The starting design is a 65-residue minibinder that lays two helices against a BlaI/MecI/CopY family transcriptional regulator from a Candidatus Bathyarchaeota archaeon. Every structure here, and every gain, loss or tie, is computed rather than measured.

Target: MTDPEWIDFQPHKEDLSKVLGDLEADIMKTIWTIQTGDVKTIHKHLNMERKAAVTTVATVLDRLHAKGLVQRELVKEGGIRYVYSPAMTRTQFDSTVVRNVFKGLLESFGESAISYLVQSTGIEDKEVTEALKKRLEQIKAEE

Starting design: MSREEFLREVLDAAVEVIRLARRRGYRLSADDIFDFLELAFYKRYPGMSPEEAEEIFESLLRRLR

A model of the two together, with the target as the first chain:
Amino acid sequence: MTDPEWIDFQPHKEDLSKVLGDLEADIMKTIWTIQTGDVKTIHKHLNMERKAAVTTVATVLDRLHAKGLVQRELVKEGGIRYVYSPAMTRTQFDSTVVRNVFKGLLESFGESAISYLVQSTGIEDKEVTEALKKRLEQIKAEE
Amino acid sequence: MSREEFLREVLDAAVEVIRLARRRGYRLSADDIFDFLELAFYKRYPGMSPEEAEEIFESLLRRLR
């Protein structure tokens, strides 16, 4: 059950913004660059490239943590605060996104897609058609 | 581009590859067809380089022998 419902694929947008909000994408890029930081550190690095309020960054970090993209540790030195780090590498994220986009397309359109493929290619073998349906159900169940 | 338009482009690409394979006499399993569908998806996924897509495509063709 690790596939995030939060992925909203928008193919016209660039890079990470295809699957994250623009600010979420920028914060993730910041975290992968610095590897570890509290809200103030992340905010400082982020604001070198764009403007966002500290409270907005904190809210987005809570959402990214809930999505499993960042992890956090409670630290007491210098005051009680969370220190954030990536929960996965950029490569792991990209692989997860591609798989989840493919799965989401199949969940939404898979039966129609199979019907289109069969009709358009002239596949008449019922065993192949049934195996395609079975494979689709297996892919949907891989949550 | 909408998700439906993206899926349609993926499906049309997969259809073309499947038609070529069948005309050349290959018998395609359901796994082969899903591999072609997945390749068509990766080749068209925004950010996939043409070189990476071609490598995956050739690898799939080698498996059809």

The binder's first helix runs from target F9 and L105, past F109 and Y116, to the loop after T121. Its second helix sets A30 and F34 against target L132, L37 and F41 against target F102, and Y42 and Y45 against target V98. Each step makes changes to the template, the best binder so far.

## Step 1

Binder E4 touches target F109, V15 meets target Y116, L117, S120 and T121, and E38 lies on target F102. Does E4V+V15E+E38Y hold the target more firmly?

No, far less firmly in the prediction, with no reliable pose. Burying a charge at position 15 is a plausible cause, though not isolated.

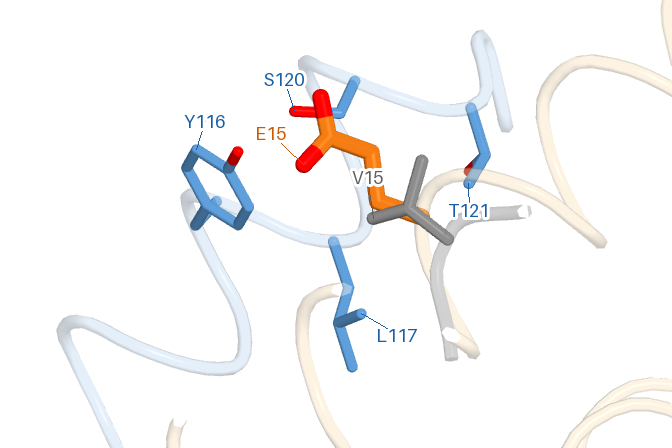
V15E overlaid on the earlier pose near target Y116, L117, S120 and T121, with the old side chain gray, the new orange and the target blue. Each close-up shows one of several predicted models, with close polar atoms joined by dashes; the text follows the consensus of the predictions, so the two can differ.

## Step 2

Binder A30 rests against target A131 and L132. Would the A30L variant lose grip?

Yes, its predicted grip loosens sharply, and no dependable pose emerges. Leucine is probably too bulky where the helices approach so closely.

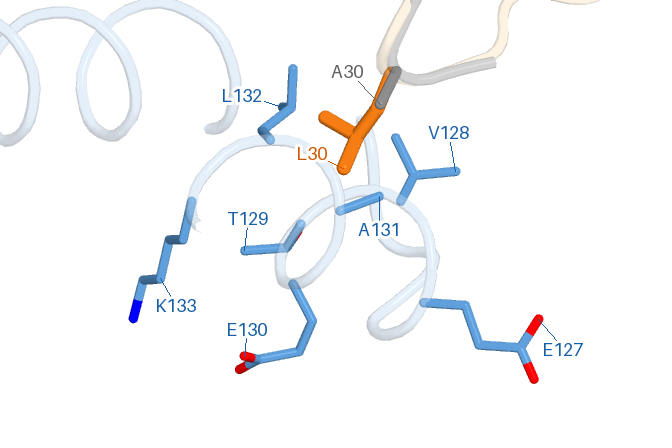
A30L overlaid on the earlier pose beside target A131 and L132.

## Step 3

Binder P46 touches target K18. Is the effect of P46F on affinity positive, negative or null?

Strongly positive, as computed, and the variant becomes the template. F46 lies against target D94 and V98. Its ring likely covers more nonpolar surface, and removing proline may also steady the helix.

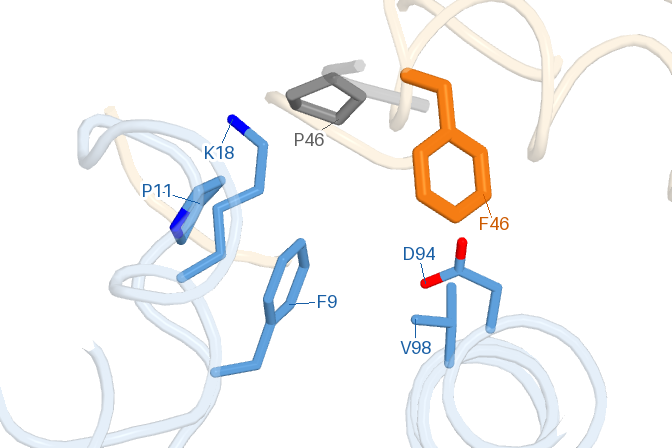
P46F with target K18, D94 and V98.

## Step 4

Binder E4, I18 and L37 touch target F109, T121 and F102, respectively. Is the target held more firmly after E4D+I18A+L37F?

No, the modelled hold is much weaker and the binder's placement uncertain. Alanine may leave a gap, while phenylalanine may crowd target F102.

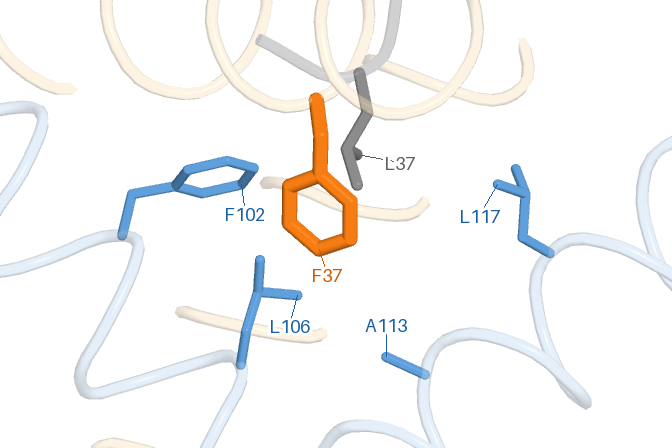
L37F near target F102, L106 and L117.

## Step 5

Binder L7 meets target F109, R22 hydrogen-bonds to the backbone of target T121 and G122, and Y45 touches target F9, K18 and V98. Would L7H+R22Y+Y45W loosen the grip?

Yes, greatly, the prediction says. W45 reaches target V19, V97 and V101, but Y22 lacks the backbone bonds and H7 leaves target F109 for L105 and S108. Losses along the first helix probably outweigh any gain.

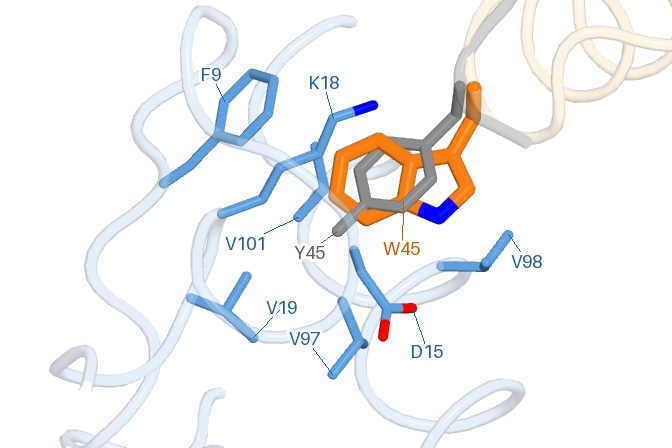
Y45W among target F9, K18, V19, V97 and V101.

## Step 6

Binder R3 touches target F9 and L105, R8 hydrogen-bonds to target Y116, and F41 sits among target V98, V101, F102 and L105. Does R3V+R8W+F41Y raise affinity, lower it or neither?

Neither: computed affinity is about the same, so the template stays. V3 touches target F9 and P11, W8 meets target Y116 without the hydrogen bond, and Y41 adds one to the backbone of target V98. Small gains and losses may cancel.

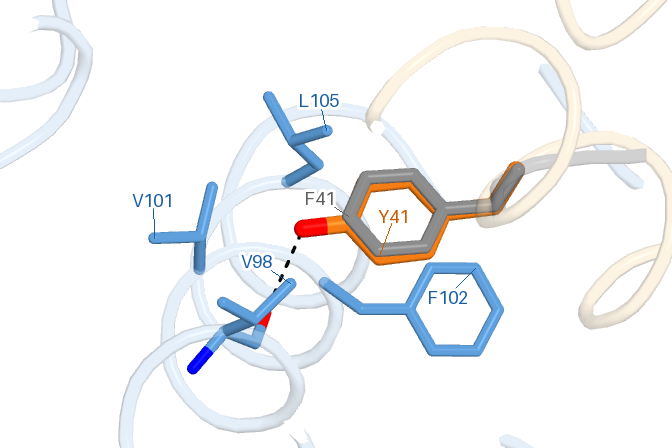
F41Y with target V98, V101, F102 and L105.

## Step 7

Binder R3 and R8 still meet target F9, L105 and Y116, L28 grazes target V128, and E38 forms a salt bridge with target R99. Does R3F+R8V+L28F+E38K give a firmer hold?

No, a far weaker one is predicted, without a credible pose. Lysine at position 38 may repel target R99, though the other changes could contribute.

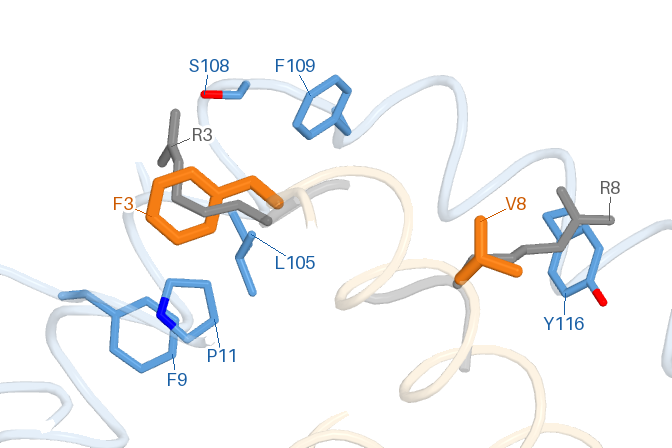
R3F+R8V near target F9, L105 and Y116.

## Step 8

Binder R3 lies on target F9 and L105, R8 bonds to target Y116, and K43 has no lasting contact. Would the R3E+R8Q+K43A variant lose grip?

No, its modelled grip tightens, and all three changes enter the template. E3 keeps the same partners, Q8 only brushes target Y116, and binder Y45 gains target V101. These contacts do not clearly explain the improvement.

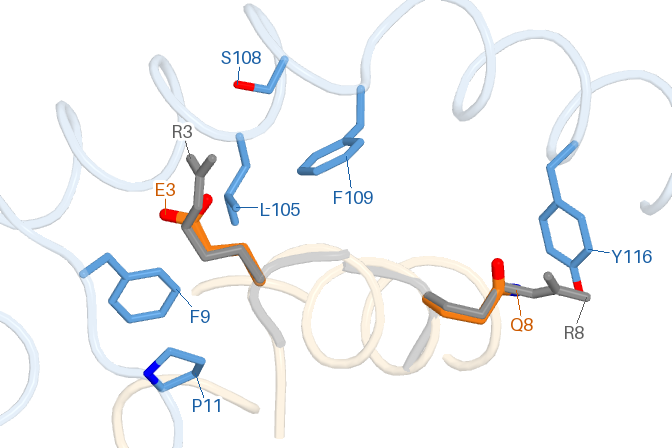
R3E+R8Q near target F9, L105 and Y116.

## Step 9

Binder A30 faces target A131 and L132, while L37 and F41 share target F102. Is the effect of A30Q+L37H+F41Q positive, negative or null?

Strongly negative for predicted affinity, with no trustworthy pose. Polar side chains probably pay to shed water at these nonpolar sites and find no compensating partners.

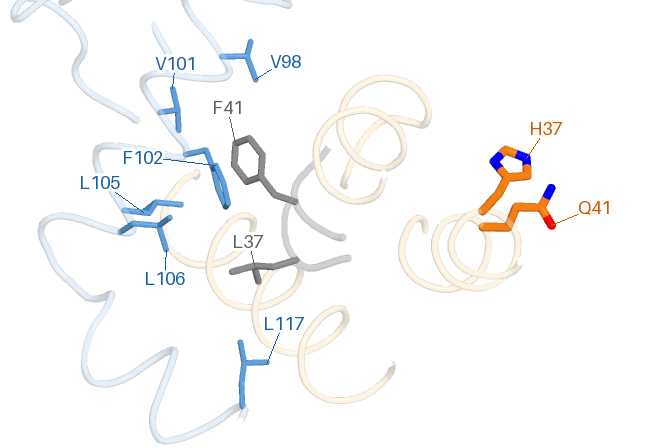
F41Q+L37H overlaid on the earlier pose near target V98, F102 and L105.

## Step 10

Binder L11 touches target A113, Y116 and L117, R19 bonds to the backbone of target S120, and Y42 covers target V98. Does L11M+R19K+Y42R bind more firmly?

No, less firmly, as modelled. M11 loses target L117, K19 loses the backbone bond, and R42 only skims target V98. A salt bridge appears between binder R27 and target D125, but the one to target R99 goes. Several modest losses may add up.

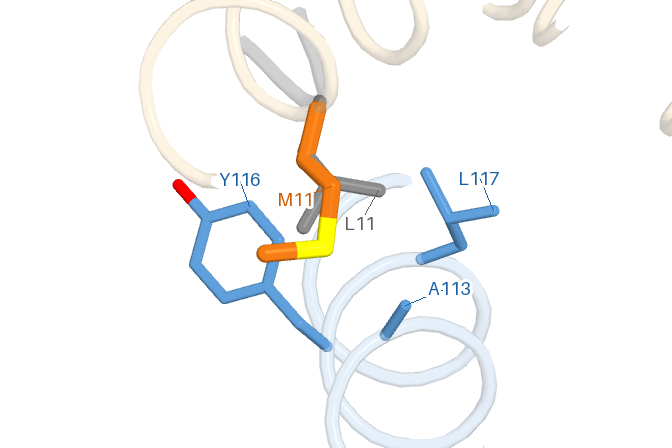
L11M against target A113, Y116 and L117.

## Step 11

Binder E3 and Y45 share target F9, with Y45 also on target K18, V98 and V101. Binder R22 holds the backbone of target T121 and G122, and L37 meets target F102. Would E3I+R22S+L37A+Y45R weaken the grip?

Yes, the expected grip is far weaker and the pose unresolved. Serine and alanine are probably too short, and arginine brings charge to a largely nonpolar patch.

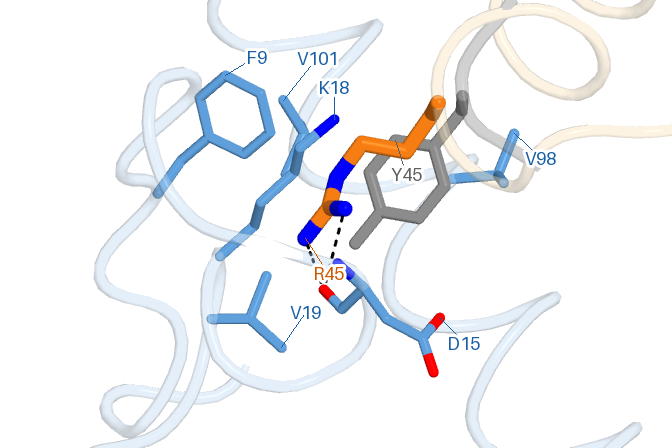
Y45R near target F9, K18, V98 and V101.

## Step 12

Binder F6 touches target F9, P11 and L105, R19 bonds to target S120, and A30 and F34 share target L132. Which way, if any, does F6V+R19F+A30L+F34L move affinity?

Steeply down in the prediction, leaving no convincing pose. A30L, already harmful alone, may suffice, and losing two aromatic rings could add to it.

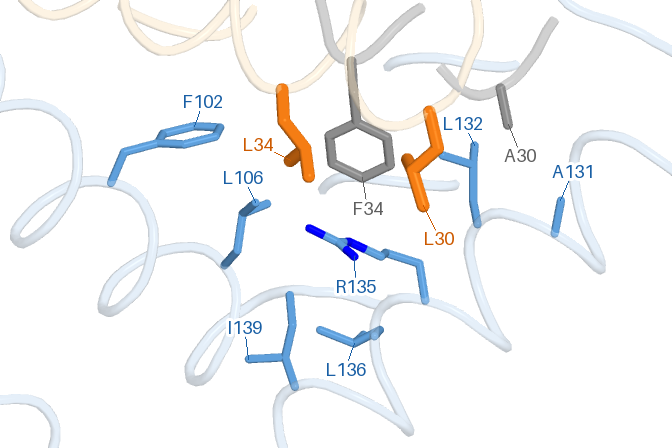
F34L+A30L near target A131, L132, R135 and L136.

## Step 13

Binder F6 covers target F9, P11 and L105, R22 bonds to target T121 and G122 and touches I123, and Y42 meets target V98. Does F6A+R22K+Y42D hold more firmly?

No, the computed hold is much looser. K22 keeps the backbone bonds but not target I123, and D42 still touches target V98, while A6 retains only target P11. Lost aromatic surface is a likely cause.

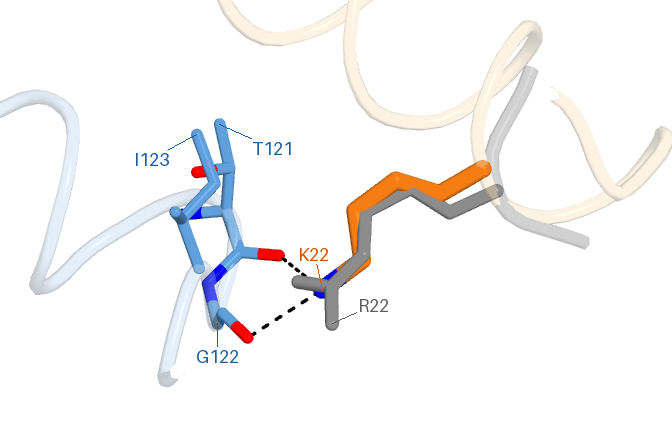
R22K beside target T121, G122 and I123.

## Step 14

Binder F41 nestles among target V98, V101, F102 and L105. Would F41V alone cost grip?

Yes, a great deal, as predicted. V41 falls short of target L105, and binder Y45 loses target F9 and V98. In this template, the ring seems to support its neighbor's packing as well as its own.

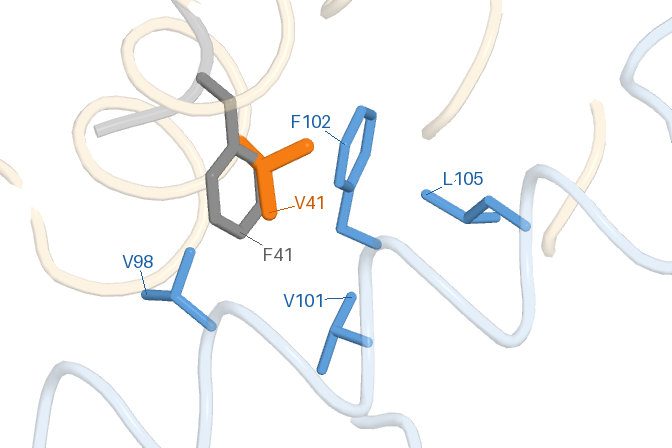
F41V with target V98, V101, F102 and L105.

## Step 15

Binder F34 lies against target L132, R135, L136 and I139. Is the effect of F34G positive, negative or null?

Strongly negative for modelled affinity. G34 hardly reaches target L132 and R135. Binder D35 and E38 gain salt bridges to target R135, but these apparently cannot replace a buried ring. Glycine may also weaken the helix.

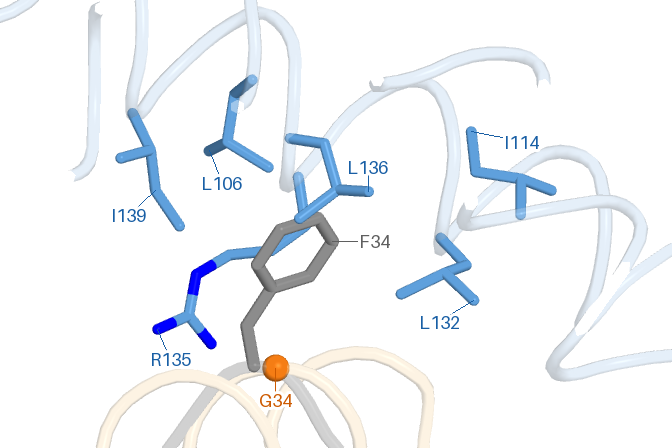
F34G facing target L132, R135, L136 and I139.

## Step 16

Binder F6 meets target F9, P11 and L105, L7 meets target F109, and Y42 meets target V98. Does F6I+L7V+Y42F leave the target more firmly bound?

No, far less firmly by prediction. V7 and F42 keep their partners, and V7 adds target L105, but I6 holds only target P11. Position 6 may need a ring's reach. The salt bridge to target R99 also disappears.

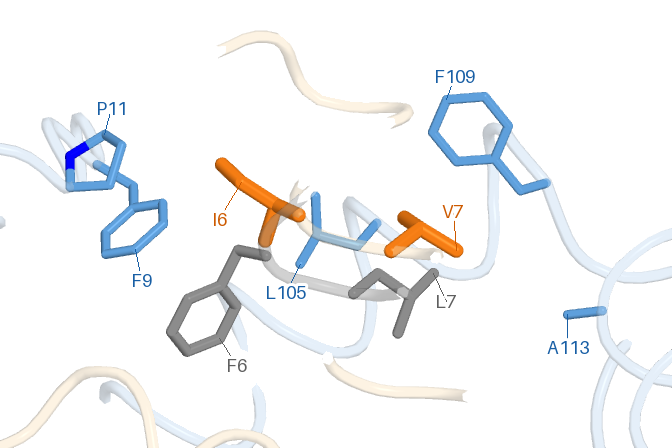
F6I+L7V near target F9, P11, L105 and F109.

## Step 17

Binder F34 spans target L132, R135, L136 and I139, Y42 covers target V98, and Y45 touches target F9, K18, V98 and V101. Would F34L+Y42G+Y45F loosen the grip?

Yes, the computed grip slackens greatly. F45 adds target V19, V97 and a backbone hydrogen bond to K18, but L34 loses target L136 and I139, and G42 scarcely meets target V98. The two smaller residues probably dominate.

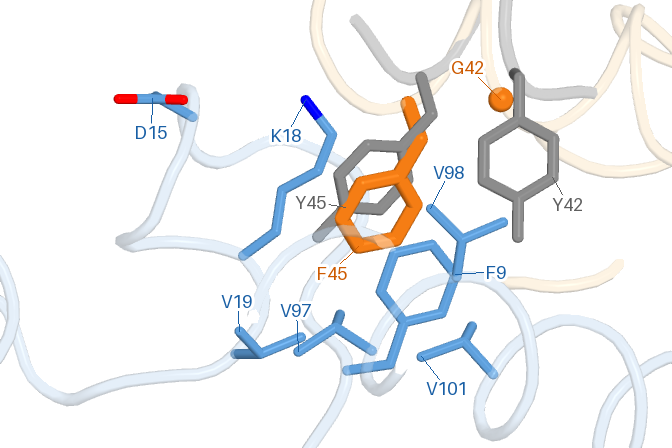
Y45F+Y42G near target K18, V19, V97 and V98.

## Step 18

Binder V10 has no persistent contact, D31 forms a salt bridge with target R135, and F41 and Y45 share target V98 and V101. Does V10A+D31Y+F41V+Y45F raise affinity, lower it or neither?

It raises predicted affinity, and all four changes join the template. Y31 lies along target R135 and hydrogen-bonds to Q138. F45 gains target V19, V97 and the backbone bond to K18, V41 touches only target F102, and A10 stays off the interface. Since F41V alone is harmful, its companions apparently offset or remove its cost, but none can be credited separately.

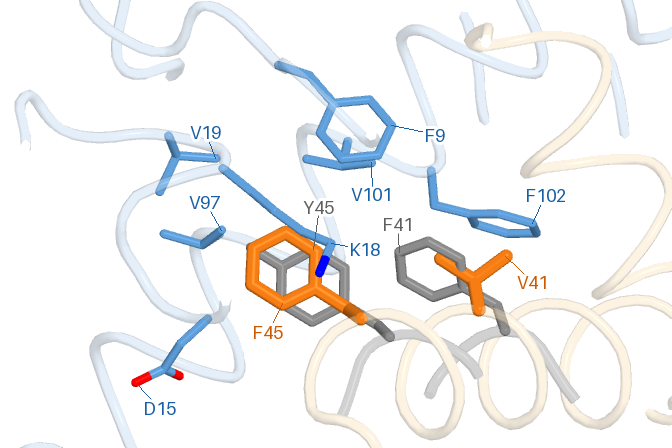
Y45F+F41V among target F9, K18, V19, V97 and F102.

## Step 19

Binder E4 and L7 share target F109, Q8 grazes target Y116, and E38 pairs with target R99 and touches F102. Does E4R+L7H+Q8L+E38I hold the target more firmly?

No, much less firmly, as modelled. R4, H7 and L8 all touch target F109, but I38 cannot form the salt bridge, and binder E3 and F6 lose target L105. The missing charge pair and a polar histidine in a nonpolar patch are plausible causes.

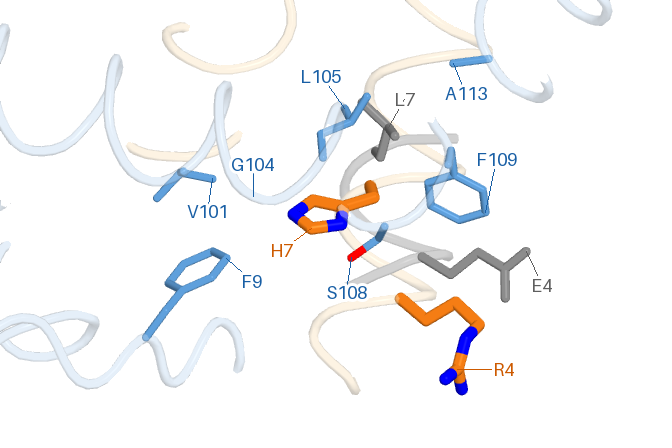
L7H+E4R near target G104, L105 and F109.

## The design and its interface

The best design carries R3E+R8Q+V10A+D31Y+F41V+K43A+Y45F+P46F, from steps 3, 8 and 18. It is predicted to bind far better than the start, with a confidently modelled interface.

Final design: MSEEEFLQEALDAAVEVIRLARRRGYRLSAYDIFDFLELAVYARFFGMSPEEAEEIFESLLRRLR

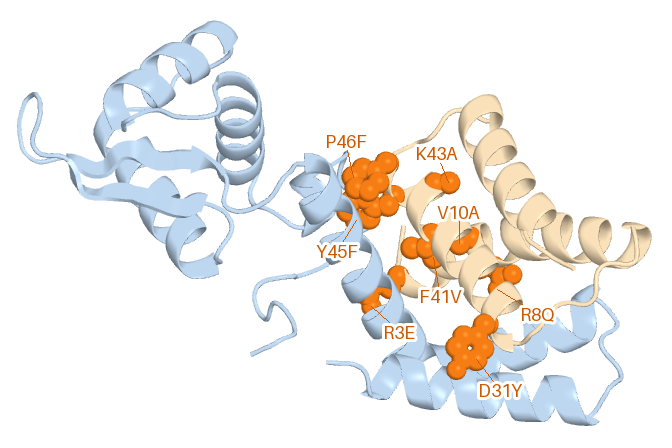
The final complex, with the target pale blue, the binder pale orange and the changed side chains as orange spheres.

The predictions favor broad nonpolar coverage anchored by aromatic rings. Single changes give the clearest evidence: phenylalanine at binder position 46 against target D94 and V98, phenylalanine at 34 against target L132, L136 and I139, and a small alanine at 30.

Combined changes suggest the rest. The favored binder keeps F6 over target F9 and L105, aliphatic side chains at 7, 11, 15, 18 and 37, and rings at 42 and 45 around target V98. At the edges, binder R19 and R22 reach the target backbone, E38 pairs with target R99, and Y31 meets target R135 and Q138. Binder positions 3 and 8 tolerate some variety, while 41 depends on context, with valine succeeding only alongside other changes.

The predictions argue against bulk at binder position 30, against shrinking F6 or F34, and against charged or polar side chains in the nonpolar center of the interface.